Substitutions in a minibinder against a sulfite reductase domain

The target is the flavodoxin-like domain of the sulfite reductase [NADPH] flavoprotein alpha-component from Thiocapsa roseopersicina: ITILFGSQTGNAKAVAEQLGARASEQGMDARVISMGDFNPRKLSKEQWVLIVVSTHGEGEPPENAYALHAFIQDQGAGRLEQLPFAVLGLGDSSYEHFCRTAVDFDRRLAELGAQRILPLQCCALDYRSDTERWSSDAL

The starting design is a 90-residue minibinder: SNYPKYNAAEREELKREIRAAIFRRIMRGLIELPALEMNGGDEAEMEALRRELAELKETMKIAKRAEASEDPDEIDRLIAEAIARLRAMN

A model of the two together, with the target as the first chain:
């Protein structure tokens, strides 16, 4: 499994690293890679992909996610037939587009033929109420 | 000894589906269990998730063996066992 993270403030990186460590404890071969260090053209060669990405306040991707985000949005992006994937989005739910980068990844990967294995998960990193409360450390 | 026999295309599809099902359940459990622990969730529910994660670890070993095997009869047997284990967790 390859866990690709896009993070502005380190929250998505911390979540990705924690999930990678726990996945390895379960017997999965887990690699945690910054999107900025990943060659987008090799995405089709992966066996399993987990996207962990935050959204910047106005709906922009984190800087280290720009290239991969642009690559999958491009009309000339290659097919990803049956590539298993899941997307975990992080953001501040007080913003209208708090999960927009994750929505973009989830939608485009499916459009390119990838196999969604979990519904898109959007996690708010703020404390709105007890019933909506969670934290990135609890993922 | 009573298990389905598959053709080569069916074997590859089932291996992929089994890995996806195992992966999905592991990732969901790794997200849900800490949330229950932090919110003071029901101890029986938390223990059930822990048992499920342990069973998924064993089921993953079976799936990996099926993927590494070159013997069609062994592959079909391991596929059937992985499916049975996944059904038993429901």
């Amino acid at each position: 499994i390859t866990i690709l993270f896009g993070s502005q403030t380190g929250n998505a990186k911390a979540v990705a690293e924690q999930l990678g460590a726990r996945a390895s404890e379960q017997g999965m071969d887990a690699r945690v890679i910054s999107m900025g260090d990943f060659n987008p053209r090799k995405l089709s060669k992966e066996q399993w992909v987990l996207i962990v990405v935050s959204t910047h306040g106005e709906g922009e991707p984190p800087e280290n996610a720009y290239a991969l985000h642009a690559f999958i949005q491009d009309q000339g992006a290659g097919r990803l037939e049956q590539l298993p994937f899941a997307v975990l989005g992080l953001g501040d739910s007080s913003y209208e587009h708090f999960c927009r980068t994750a929505v973009d990844f989830d939608r485009r990967l499916a459009e390119l033929g990838a196999q969604r294995i979990l519904p898109l998960q959007c996690c708010a990193l703020d404390y709105r109420s007890d019933t909506e409360r969670w934290s990135s450390d609890a993922l | 000894s009573n298990y389905p026999k598959y053709n080569a295309a069916e074997r590859e599809e089932l291996k992929r589906e089994i890995r996806a099902a195992i992966f999905r359940r592991i990732m969901r459990g790794l997200i849900e269990l800490p949330a229950l622990e932090m919110n003071g969730g029901d101890e029986a529910e938390m223990e059930a998730l822990r048992r499920e994660l342990a069973e998924l670890k064993e089921t993953m070993k079976i799936a990996k063996r099926a993927e590494a095997s070159e013997d069609p009869d062994e592959i079909d047997r391991l596929i059937a066992e992985a499916i049975a284990r996944l059904r038993a967790m429901n």

The site includes a hydrophobic patch formed by target I1, W48 and L50 on strands and M28, I117 and L118 in loops, beside a helix carrying R22, A23 and Q26. The binder's first helix covers it with A20, F23, R24, I26, M27, R28 and L30, while its second helix meets target Q26 and G27.

All structures and binding effects here are computed rather than measured, and they may be mistaken. Each round changes the parent, meaning the best design so far, and is compared with it.

Round 1. What does F23L/R28Y/M38F do to the starting design?

Prediction: It ranks lower and is set aside. In the parent, binder F23 rests against target I1, M28, W48 and I117, binder R28 meets target L118, and binder M38 has no regular partner. The variant cannot be placed reliably on the target, so its contacts offer no explanation.

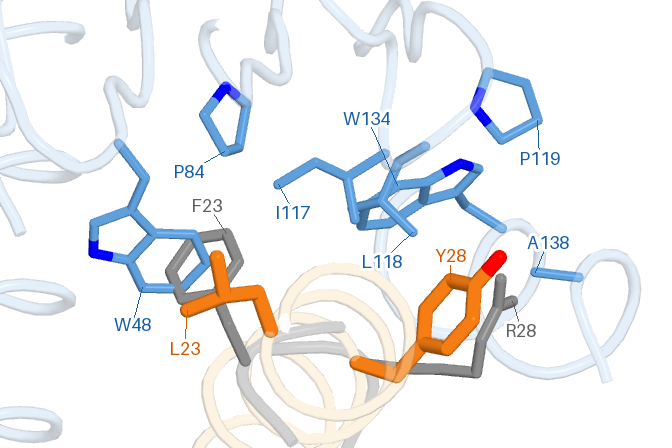
Binder F23L and R28Y near target W48, I117 and L118, with old side chains gray, new ones orange and target residues blue. The close-ups each come from a single predicted structure, whose polar contacts are dashed; the discussion ignores those that don't recur across predictions.

Round 2. How does R16S/M27V/K64L fare?

Prediction: Predicted binding is reduced, and the parent stays. Binder R16 has no lasting contact, but M27 lies against target M28 and L50, and binder K64 hydrogen bonds to the backbone of target G27. Valine has less reach and leucine's side chain cannot form that bond, though an uncertain binding position leaves both explanations tentative.

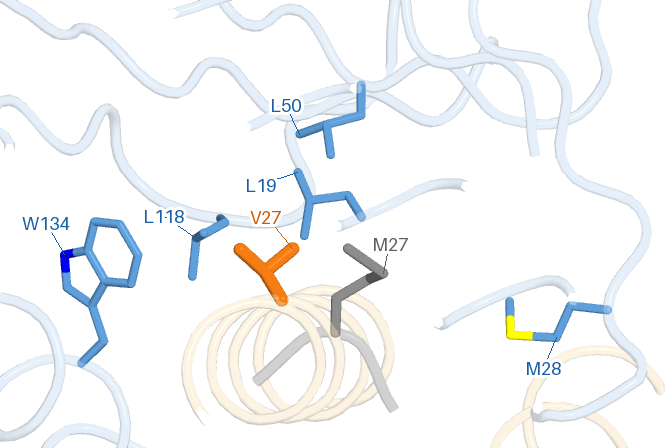
Binder M27V with target L19, M28 and L50.

Round 3. What follows from R16H/R19V/K57P?

Prediction: The variant comes out behind and is dropped. In the parent, binder R19 grazes target W48 and binder K57 leans on target Q26. Proline may disturb the second helix, but there is no dependable model of this complex to check the idea.

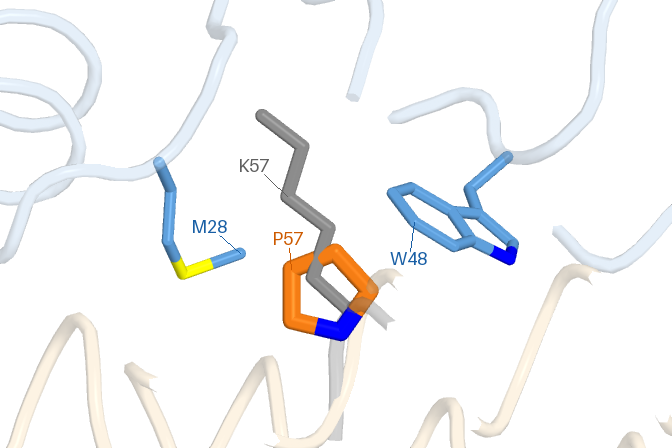
Binder K57P, with the old binder overlaid on the new pose, and target M28 and W48.

Round 4. Where does Y6H/N7S/F23E rank?

Prediction: It ranks far higher and becomes the parent. Binder loop positions 6 and 7 have no stable contact before or after, which suggests, without proving, that F23E matters most. Binder E23 keeps target M28 and W48 but gives up I1 and I117. Binder M27 gains target W48, and binder M60 gains target G27. Glutamate may suit this spot because its short carbon stem can pack while its charged tip stays exposed.

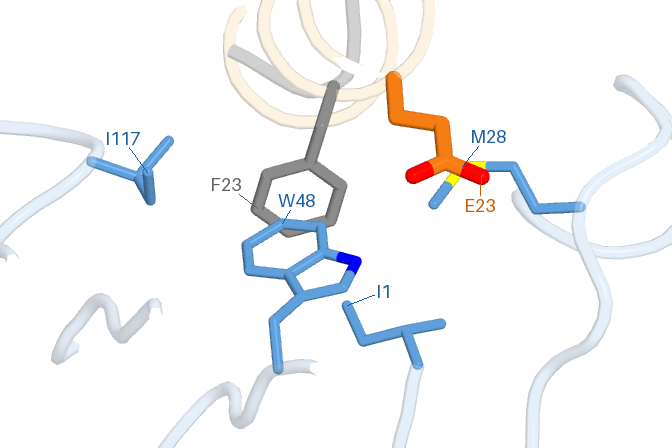
Binder F23E among target I1, M28, W48 and I117.

Round 5. What is the effect of A20G/P34A/M89Q?

Prediction: Predicted binding is greatly improved, and all three substitutions carry forward. Binder positions 20 and 89 hold no regular contact in either design. Binder P34 lies against target W134, whereas A34 just brushes target L19. Further along, binder E37 forms a salt bridge with target R22, and binder M38 settles onto target V15 and L88. Removing a proline from the first helix plausibly lets this stretch seat better, although P34A is not tested alone.

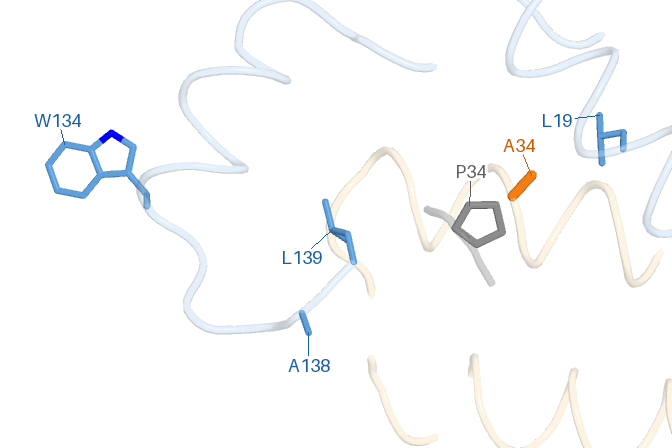
Binder P34A with target L19, W134, A138 and L139.

Round 6. How does A34K/R50K/A63L compare?

Prediction: It ranks lower, so the parent stands. Binder K34 reaches target V15, Q18 and L19 and hydrogen bonds to Q18, while binder positions 50 and 63 stay out of the interface. Despite further gains elsewhere, binder M38 loses target L88. A charge beside hydrophobic residues may cost more than the added contacts return.

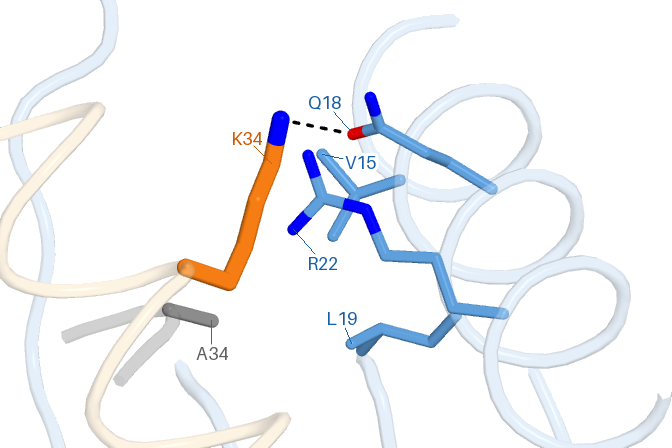
Binder A34K beside target V15, Q18, L19 and R22.

Round 7. What happens with E17I/E32L?

Prediction: The pair comes out slightly ahead and gives the new parent. Binder position 17 has no consistent partner, and position 32 meets target L118 as either residue. Leucine is a more natural neighbour for leucine than glutamate is, which could account for the small gain.

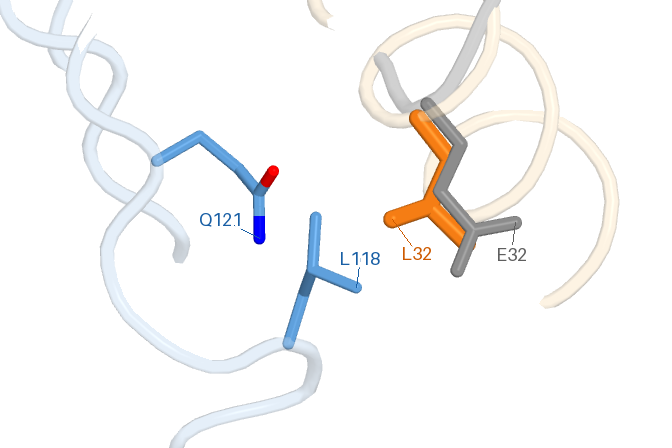
Binder E32L near target L118 and Q121.

Round 8. What does I26Y/I31L do?

Prediction: It is predicted to weaken binding sharply and is not kept. Binder I26 touches target Q26 and M28, while Y26 hydrogen bonds to Q26 but leaves M28. Binder L31 retains target L50 and L118 and adds L19. Binder L30 loses target A23, binder L32 loses target L118, and the salt bridge to target R22 breaks. The altered shapes may shift the whole helix, and either substitution could be responsible.

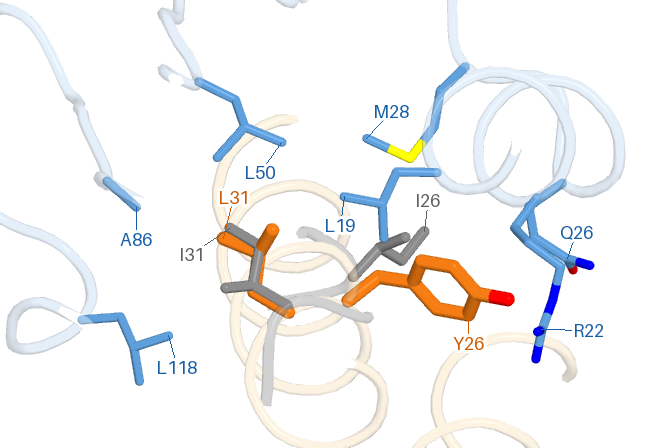
Binder I31L and I26Y with target L19, Q26, M28, L50 and L118.

Round 9. How does G20R/E37Q/K57E fare?

Prediction: This variant falls behind the parent, which remains. Binder Q37 exchanges the salt bridge to target R22 for contacts with target R128, W134 and A138. Binder R20 hydrogen bonds to the backbone of target Q47 and touches target P84, while binder position 57 stays marginal. The lost charge pair is a likely cost that the new contacts do not repay.

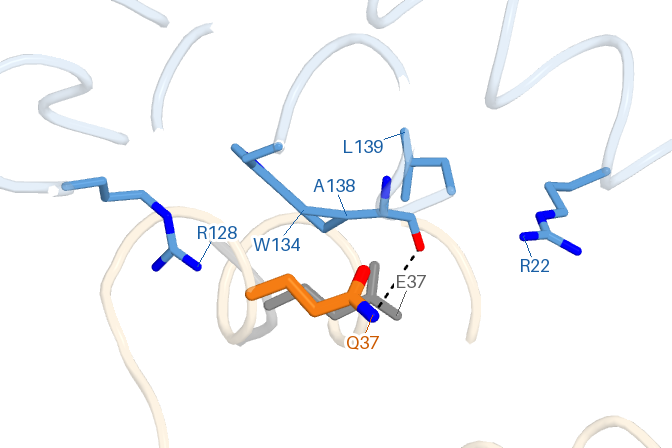
Binder E37Q with target R22, R128, W134 and A138.

Round 10. What comes of R24Y/L56Y/K64T?

Prediction: Predicted binding is slightly reduced, and the parent is retained. Binder R24 spans target W48 and I117, but Y24 keeps only I117. Binder T64 loses lysine's hydrogen bond to the target G27 backbone, and binder position 56 still only grazes target Q26. Binder R19 now bonds to that same backbone, perhaps softening the loss.

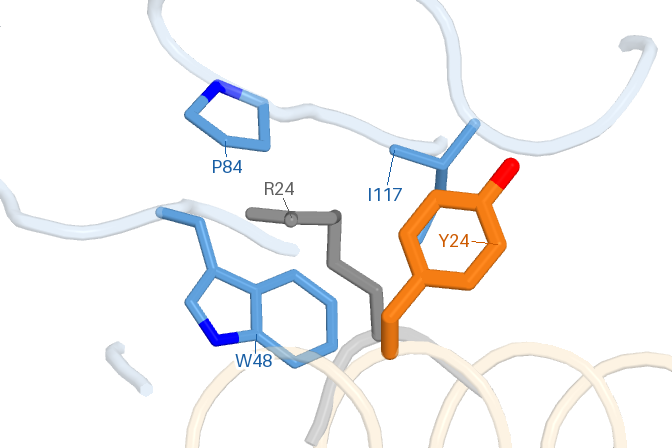
Binder R24Y near target W48, P84 and I117.

Round 11. Where does G20I/E23N/L32H rank?

Prediction: It ranks lower and is discarded. In this parent, binder E23 hydrogen bonds to target W48, whereas N23 lies against target M28 and W48 without that bond. Binder H32 hardly reaches target L118, though binder I20 gains packing against target W48. Both the missing bond and the looser hydrophobic contact may contribute.

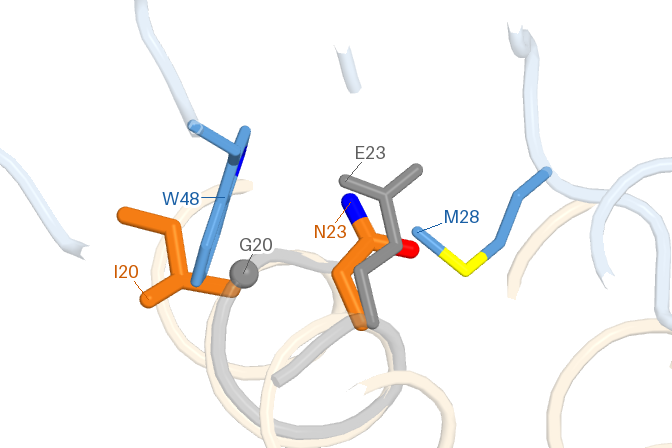
Binder E23N and G20I beside target M28 and W48.

Round 12. What is the effect of I26W/L53Q/L56T?

Prediction: The design comes out far behind, leaving the parent in place. Binder W26 keeps target Q26 but loses M28, and binder Q53 and T56 lose touch with the target. Binder L30 again leaves target A23, and the salt bridge to target R22 breaks. The resemblance to round 8 suggests that a large ring fits poorly at binder position 26.

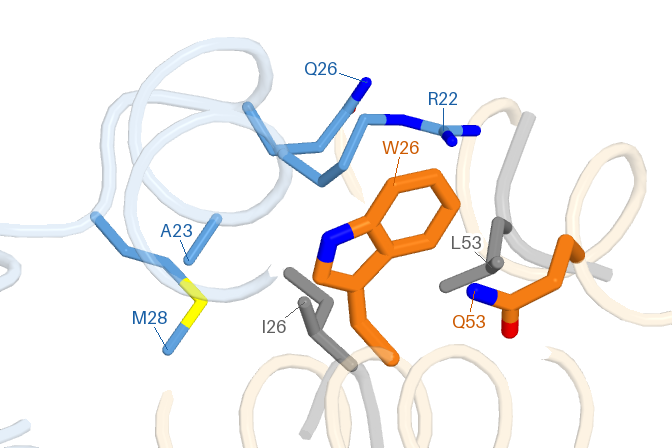
Binder I26W and L53Q with target R22, A23, Q26 and M28.

Round 13. What happens with G20A/E23F/L32E?

Prediction: Restoring these starting residues is predicted to weaken binding greatly, and none is kept. Binder F23 touches target M28 and W48 but cannot make glutamate's hydrogen bond. Binder A20 meets target W48, binder E32 only skims target L118, and binder M60 and K64 stop packing against target G27. With rounds 4 and 11, this points toward glutamate at position 23, though other substitutions accompany it each time.

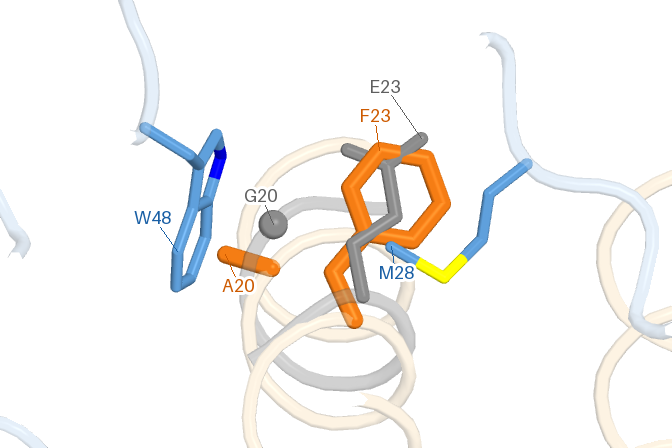
Binder E23F and G20A next to target M28 and W48.

Round 14. How does T59I/D76N/N90Q compare?

Prediction: Predicted binding is essentially unchanged, and the parent stays. None of these binder positions engages the target before or after, which probably explains the indifference.

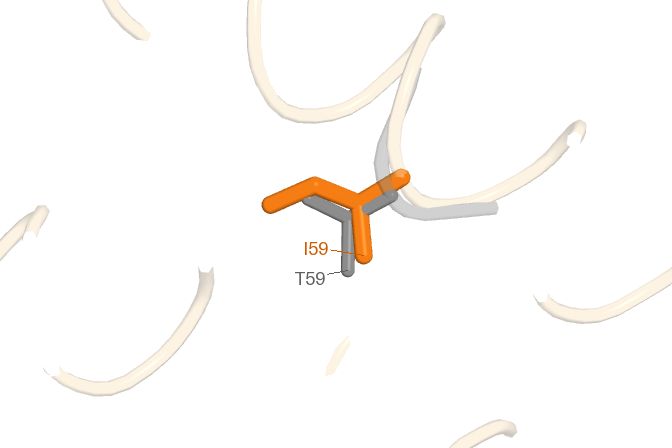
Binder T59I, with no target residue near enough to draw.

Round 15. What does A35H/L56Y do?

Prediction: It ranks about level and is not adopted. Binder A35 only brushes target Q121 and C123, while H35 packs against both and S135 and hydrogen bonds to Q121. Binder Y56 remains peripheral. Losses elsewhere, including binder M38 from target V15 and binder N39 from target C123, may cancel the gains.

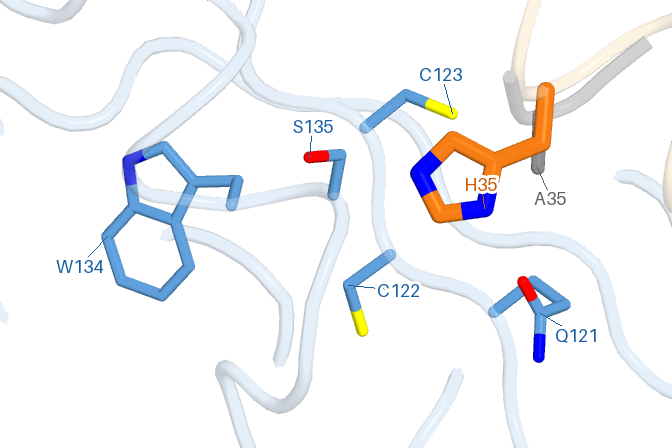
Binder A35H among target Q121, C123 and S135.

Round 16. What follows from L32K/A34I/M38L?

Prediction: The variant comes out roughly even, so the parent holds. Binder K32 still meets target L118, presumably through its carbon chain. Binder I34 packs against target Q18, L19 and R22, so this position can apparently take more bulk than alanine. Binder L38 keeps target V15 and C123, trading L88 and L90 for L125.

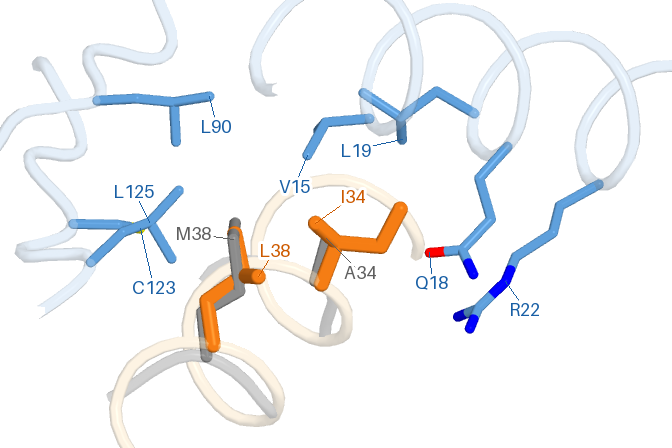
Binder M38L and A34I with target V15, L19, R22, C123 and L125.

The best design overall is the one from round 7, which ranks far higher than the start and has a confidently predicted interface. It carries Y6H/N7S/E17I/A20G/F23E/E32L/P34A/M89Q: SNYPKHSAAEREELKRIIRGAIERRIMRGLILLAALEMNGGDEAEMEALRRELAELKETMKIAKRAEASEDPDEIDRLIAEAIARLRAQN

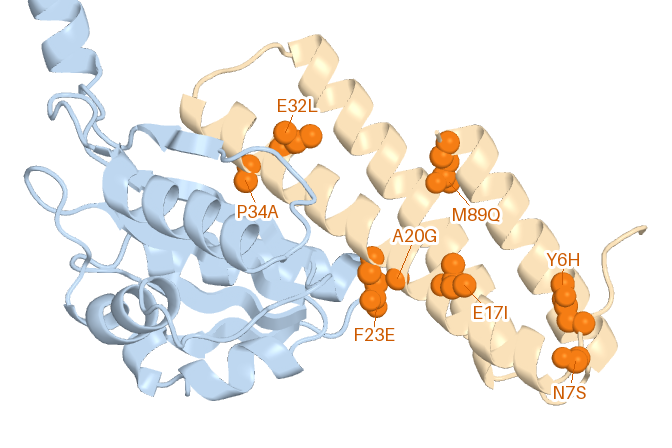
The final complex, with the target pale blue, the binder pale orange and side chains that differ from the start as orange spheres.

The predictions favor a binder whose first helix lays nonaromatic hydrophobic side chains along the site. Binder I26 and M27 cover target M28, binder L30 meets target R22 and A23, and binder I31 meets target L50 and L118. Binder M38 reaches target V15, L88, L90 and C123. Leucine appears tolerable at binder position 38, and either leucine or lysine at 32. Binder R24 and R28 add long side chains against target W48, I117 and L118. From the second helix, binder L53 and M60 rest on target Q26 and G27.

The favored polar partners are binder E23 for a hydrogen bond to target W48, binder E37 for a salt bridge with target R22, and binder K64 for the backbone of target G27. The predictions argue against proline within the contacting helices, large rings at binder position 26, phenylalanine or asparagine at 23 and lysine at 34, and they give little reward for new contacts that displace existing ones. Because substitutions always come in groups here, each single-position preference is an inference.